Student: The target is a Variovorax protein containing an antitoxin Xre/MbcA/ParS-like toxin-binding domain. Its sequence, possibly just one domain, is: MRAGAVDEWFKASRLPRKKDLQLALSLNASMLSRAHAEKPLDPVVTERMFRQADLLVRATEVFGEDGPTWMAAPHPLLDGKAPAEFATNEFGGEKVRSILNAIEHGGVV

The starting design is a 63-residue minibinder: MSSAARRRLKRDIMPTELTVAAYLFLLDNMKHDLKSKANKAKYKQVQAELKRNQALLKRLQAQ

Modelled complex:
């Protein structure tokens, strides 16, 4: 996978900082090194890209242009982790979606 | 253009940009495993989805 594809995803995501991208895709130093060397990354990174994209869309529907900022900000219901950091697997993603649905429909979160 | 209309336009553009970037990443990953007929067919299918989403993105950006 090329570093350019990850950079393009970061740009499209509107996440505030590169650290937020790394947390959202669960990228460690070894993965970043492989991306810069144009080596393939674990397919789980693709899965994380699609999950995070779906959640970013939901957050944007709820908060407008502040959606990505919300995804990157620590949340008390997520053990102080940002929603993007929490949503690196299917369980975490469902929890974040549940919070967004509760906010959209006037629920207390 | 009102602020609300501008926000809706940006909302529609961002999902499409994310989708295009995800397909580019997927295609780049798949090129390392194109020996099977099934993988070649899926690669072509993903290319078609990328092209469709790139065309949609151009339409949204022109509004």

What is the site like?

Tutor: It is mostly helical, with hydrophobic target residues such as W9, M49, F50 and V57 alongside charged ones such as E8, R14 and E61. The starting design has no reliable pose on it, so its contacts are unknown. Every structure and binding outcome here comes from computation, and none is measured.

Student: The first trial is R11E, in the binder's first helix. Does it strengthen, weaken or preserve binding?

Tutor: It preserves it, by this estimate. E11 makes no steady contact with the target, which may be why reversing the charge matters little. Only improvements are carried forward, so the starting design remains the current lead.

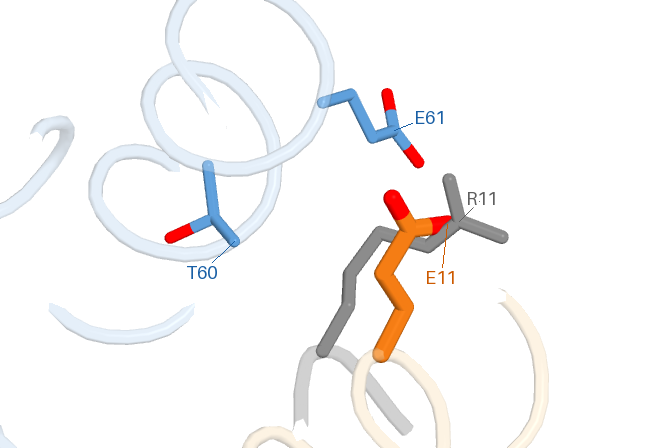
R11E near target T60 and E61, with the old side chain gray, the new one orange and target residues blue. Here and below, any dashes link polar atoms that lie close in one sampled model; a bond that most other predictions lack is treated as absent in the text.

Student: L18Q puts a polar amide in the same helix, where leucine's partners are unknown. Does it retain, exceed or fall short of the current lead's binding?

Tutor: It falls short in the prediction. The variant cannot be placed reliably either, so contacts offer no explanation, though losing hydrophobic surface is a plausible cost.

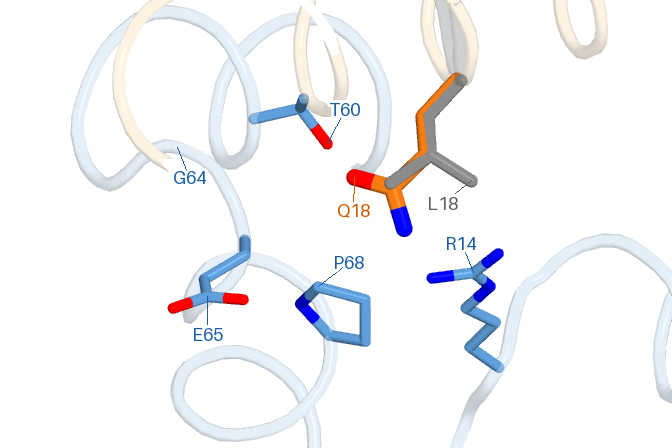
L18Q, with the designs overlaid, near target R14, T60, E65 and P68.

Student: A22R swaps a small first-helix residue, also without known partners, for a long, charged one. Would you expect it to loosen the binder's hold?

Tutor: No, the predicted hold is about the same. The pose stays uncertain, so I cannot say what the arginine meets.

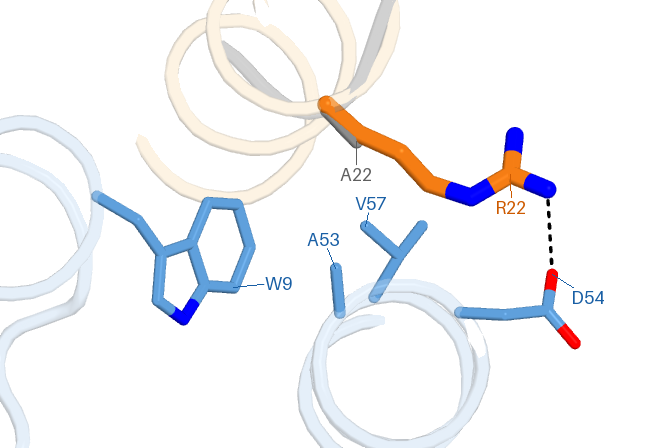
A22R, with the designs overlaid, near target W9, A53, D54 and V57.

Student: True or false: an aromatic ring at that position, A22F, would cost some binding.

Tutor: False; predicted binding is retained. F22 rests against target W9, M49, F50 and A53. That hydrophobic patch suits a ring chemically, yet the contacts bring no clear advantage, and alanine stays.

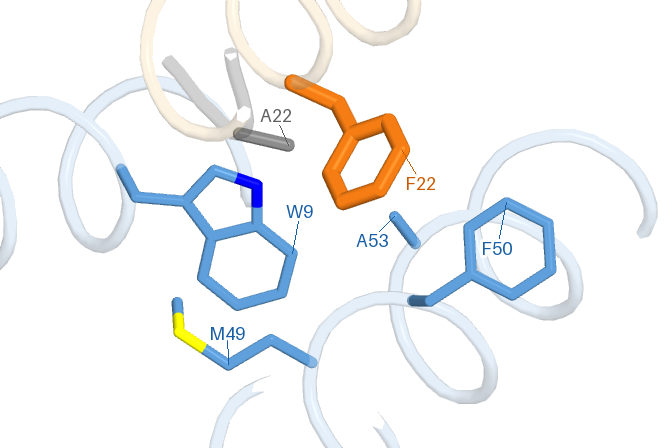
A22F with target W9, M49, F50 and A53.

Student: How does E49K, a charge reversal in the binder's second helix, change binding?

Tutor: It leaves computed binding as is. Neither version has a dependable pose, though the position may simply lie away from the target.

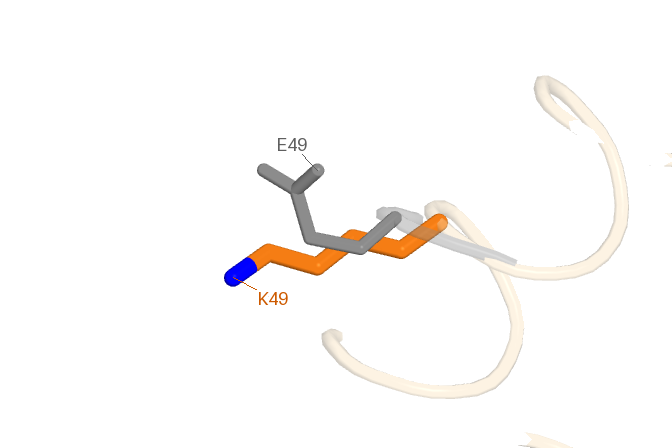
E49K, with no target residue close enough to be drawn.

Student: Back in the first helix, N29L replaces an amide that has no assigned contacts. True or false: this variant binds less tightly than the current lead.

Tutor: False; modelled binding is roughly equal. Leucine gives up side-chain hydrogen bonding, but with the pose unresolved there is no sign of a bond to lose.

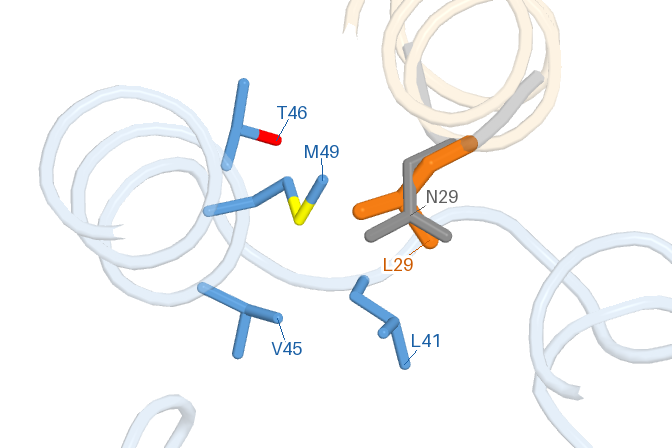
N29L, with the designs overlaid, near target L41, V45, T46 and M49.

Student: What is your estimate for H32L, farther along that helix, where histidine's contacts are likewise unknown?

Tutor: Binding is preserved, by this estimate. A more hydrophobic side chain here does not settle the binder into a trustworthy pose.

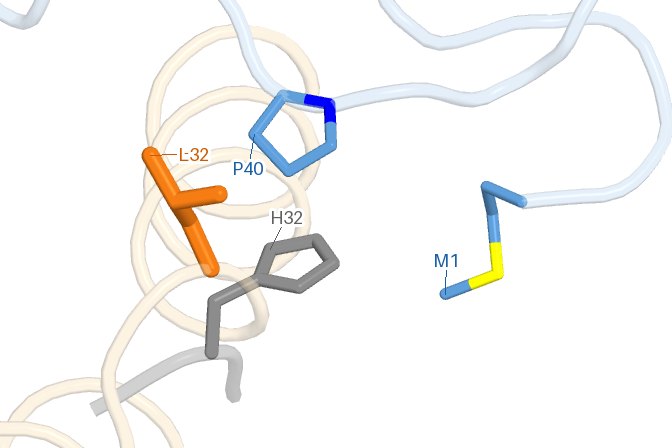
H32L with target M1 and P40.

Student: F25V trades a first-helix ring of uncertain placement for a small, branched side chain. How does it compare with the current lead?

Tutor: It retains the predicted binding. The variant's placement is just as doubtful, so this says little about what the ring does.

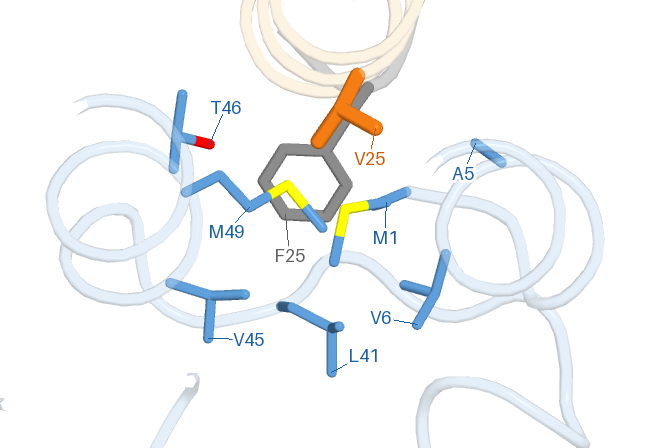
F25V with target A5, V6, L41, V45, T46 and M49.

Student: Would M14Q loosen the hold? It makes another first-helix position without known partners more polar.

Tutor: No, the expected hold is essentially unchanged. Glutamine is close to methionine in length, but there are no reliable contacts to show whether that matters.

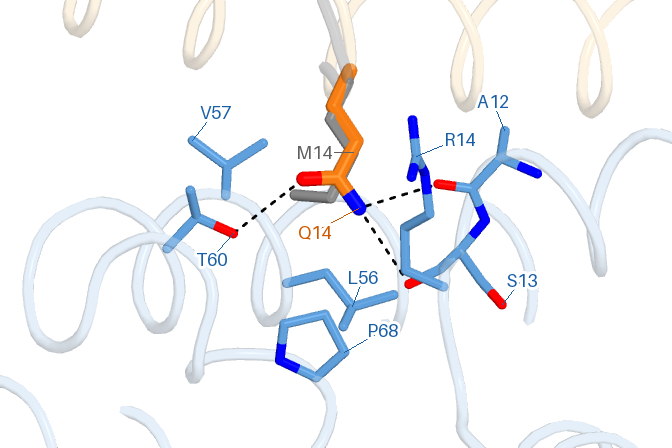
M14Q with target R14, L56, V57 and T60.

Student: L18W returns to the binder's leucine 18, this time with a bulky ring. True or false: it costs binding.

Tutor: True, some predicted binding is lost, and no clear pose emerges. Since glutamine and tryptophan both do worse, I infer that this position prefers a hydrophobic side chain of moderate size.

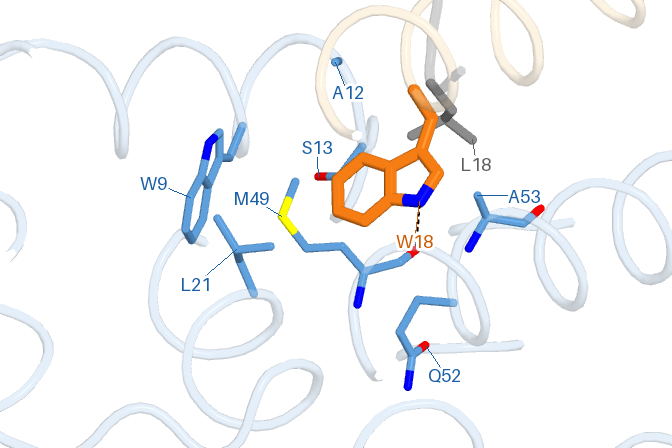
L18W with target W9, A12, S13, M49 and A53.

Student: Y23F removes the hydroxyl from a first-helix tyrosine whose contacts are undetermined. What does that do?

Tutor: It leaves modelled binding about where it is. The hydroxyl seems dispensable in this background, although the pose remains unsettled.

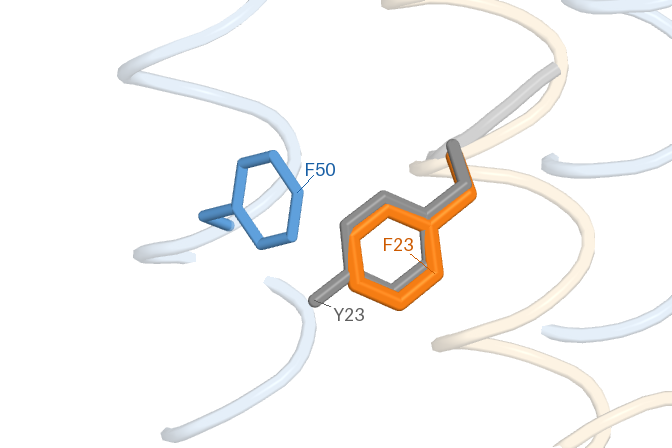
Y23F with target F50.

Student: L24K puts a positive charge in place of a first-helix leucine with no established partner. True or false: it binds less tightly.

Tutor: False; it is predicted to bind more tightly. K24 lies against target E8 and forms a salt bridge with it. Leucine cannot make that charge pair, which probably helps fix the helix in position. This variant becomes the current lead.

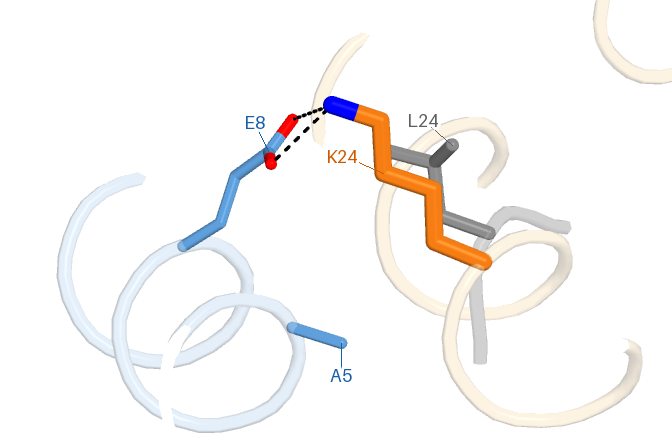
L24K with target A5 and E8.

Student: In that design, the binder's A21 sits against target E8 and W9. Does A21R strengthen, weaken or preserve binding?

Tutor: It weakens it, by this estimate, and the pose becomes unreliable. Arginine could in principle pair with target E8, but it probably lacks room where a methyl group fits.

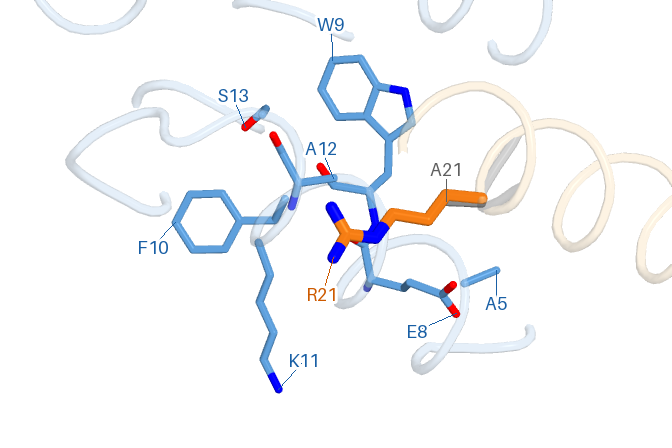
A21R, with the designs overlaid, near target A5, E8, W9 and A12.

Student: The binder's N29 now hydrogen-bonds to the backbone of L41, in a target loop. Does N29T retain, exceed or fall short of the current lead's binding?

Tutor: It falls short in the model, with no dependable pose. Threonine is polar but shorter, and may not reach that backbone. The tolerance of N29L belongs to a background with no settled pose, where the bond may not form at all.

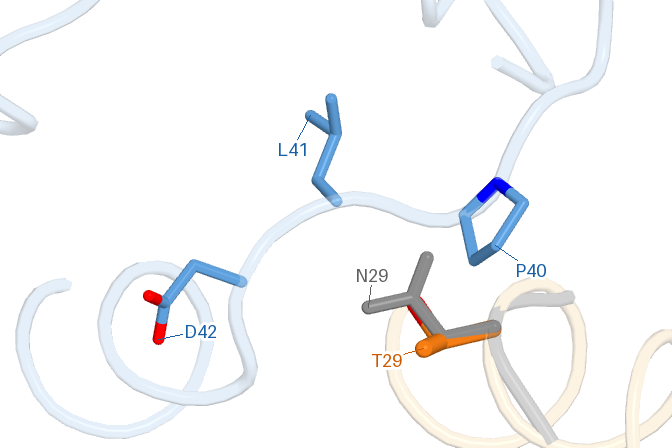
N29T, with the designs overlaid, near target P40, L41 and D42.

Student: E17, in the binder's first helix, touches target A12 and makes a salt bridge with target R14. Would E17F loosen the hold?

Tutor: Yes, the predicted hold loosens greatly, and the binder can no longer be placed with confidence. Phenylalanine has no negative charge to offer the arginine, so losing the bridge is the likely cause, perhaps compounded by the ring's bulk.

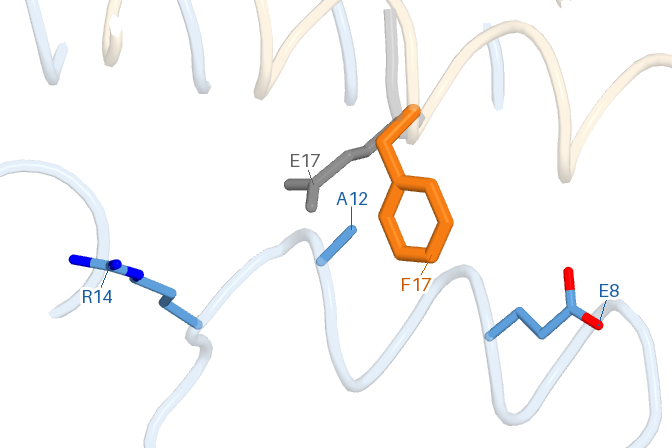
E17F with target E8, A12 and R14.

Student: D28, in the same helix, only grazes target A5. True or false: D28Q would cost binding.

Tutor: False; it gains predicted binding. Q28 still just brushes target A5, while elsewhere the binder's M14 now meets target R14. The local contacts do not explain the gain, though removing a negative charge might ease repulsion from the target's acidic residues. The current lead now carries L24K and D28Q.

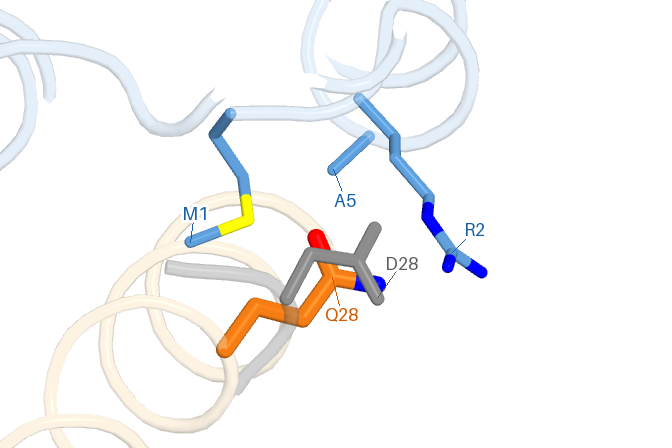
D28Q with target M1, R2 and A5.

Student: The binder's K24 forms its salt bridge with target E8 in this design too. How does K24A change binding?

Tutor: It erodes computed binding severely. A24 has no lasting target contact, and the binder adopts a different pose. With both leucine and alanine inferior to lysine, the charge pair looks like what counts here.

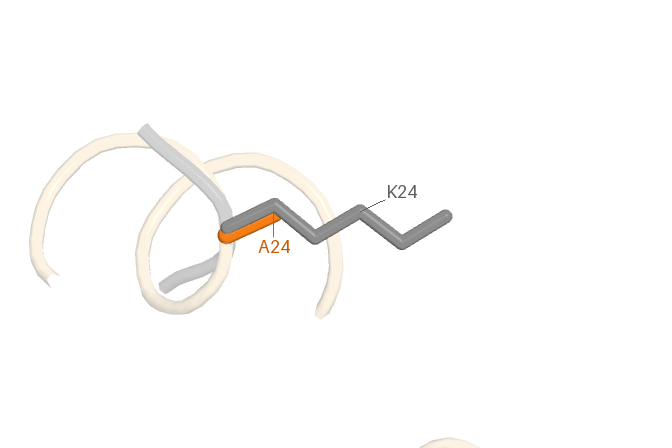
K24A, with the designs overlaid and no target residue close enough to be drawn.

Student: F25V comes up again, now with the ring contacting target V6, L41, V45, T46 and M49. True or false: it binds less tightly than the current lead.

Tutor: False; predicted binding is roughly equal. V25 touches target A5, T46 and M49. The binder's N29 gains packing against target L41, while its L26 loses contact with target T46. These shifts may balance out, and phenylalanine stays.

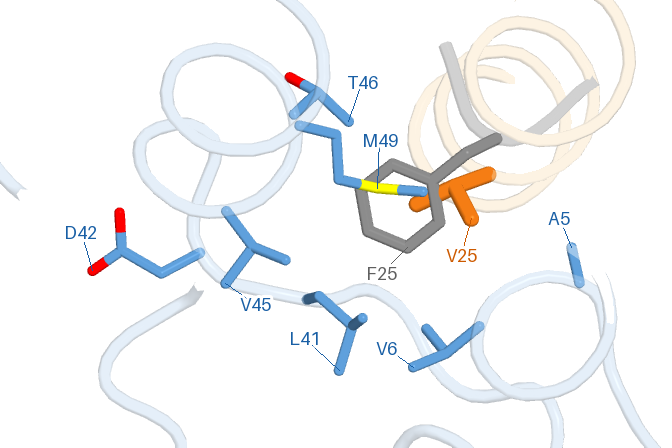
F25V with target A5, V6, L41, V45, T46 and M49.

Student: P15, within the binder's first helix, rests on target V57. What is your best estimate for P15K?

Tutor: It strengthens binding greatly, by this estimate, and is carried forward. K15 still touches target V57. The binder's R11 now lies against target V57 and E61 and forms a salt bridge with the latter, while its E17 loses contact with target A12. Proline lacks the backbone hydrogen that a regular helix needs, so removing it may let the helix present R11 better. This trial cannot separate losing proline from gaining lysine.

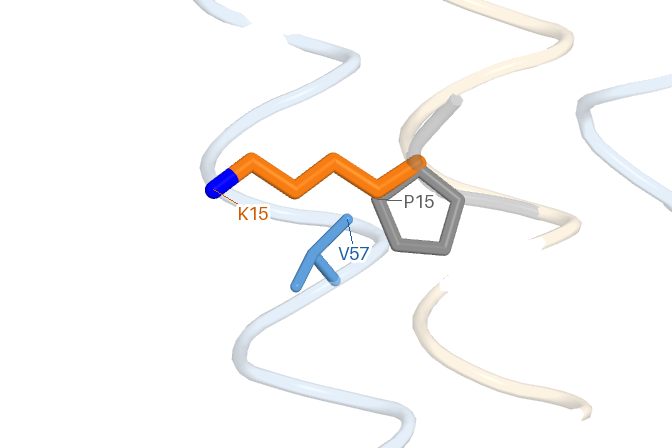
P15K with target V57.

Student: Which design comes out best overall?

Tutor: The one combining the replacements P15K, L24K and D28Q. Its predicted binding is far better than the starting design's, and its interface is modelled with confidence. Its sequence is: MSSAARRRLKRDIMKTELTVAAYKFLLQNMKHDLKSKANKAKYKQVQAELKRNQALLKRLQAQ

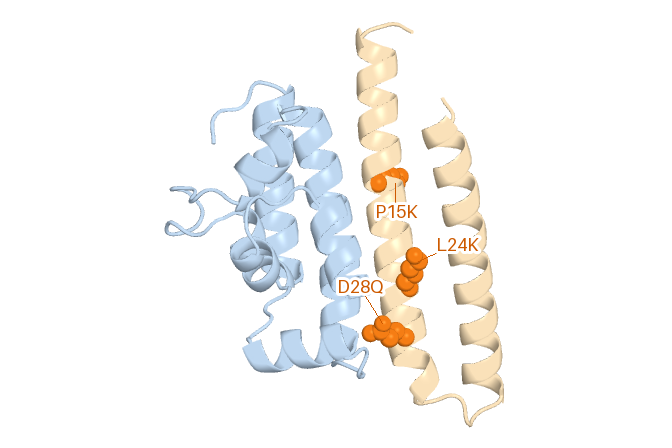
The final complex, with the target pale blue, the binder pale orange and side chains that differ from the start as orange spheres.

Student: What does this target want from a binder?

Tutor: The predictions favor a helix with a hydrophobic face bordered by complementary charges. The best-supported pairs are binder E17 with target R14 and binder K24 with target E8, since removing either is very costly. Binder K10 and R11 also pair with target E65 and E61, respectively, though K10 is untested and R11E is neutral in the starting background.

On the hydrophobic face, they favor leucine at binder position 18, against target W9, A12, S13, A53 and L56, and a small residue at 21. Binder M14 meets target R14, L56 and T60, binder A22 and Y23 share target F50, and binder F25 covers the patch around target T46 and M49, where valine serves about as well. Positions 14, 22 and 23 tolerate replacement, but that evidence comes only from the poorly placed starting design.

Toward the target's loop, they favor asparagine at binder position 29, bonded to the backbone of target L41, and glutamine over aspartate at 28, which touches target E38 in the final model. They disfavor proline at binder position 15, a polar or oversized residue at 18, a long side chain at 21, threonine at 29, and losing the charge at 17 or 24.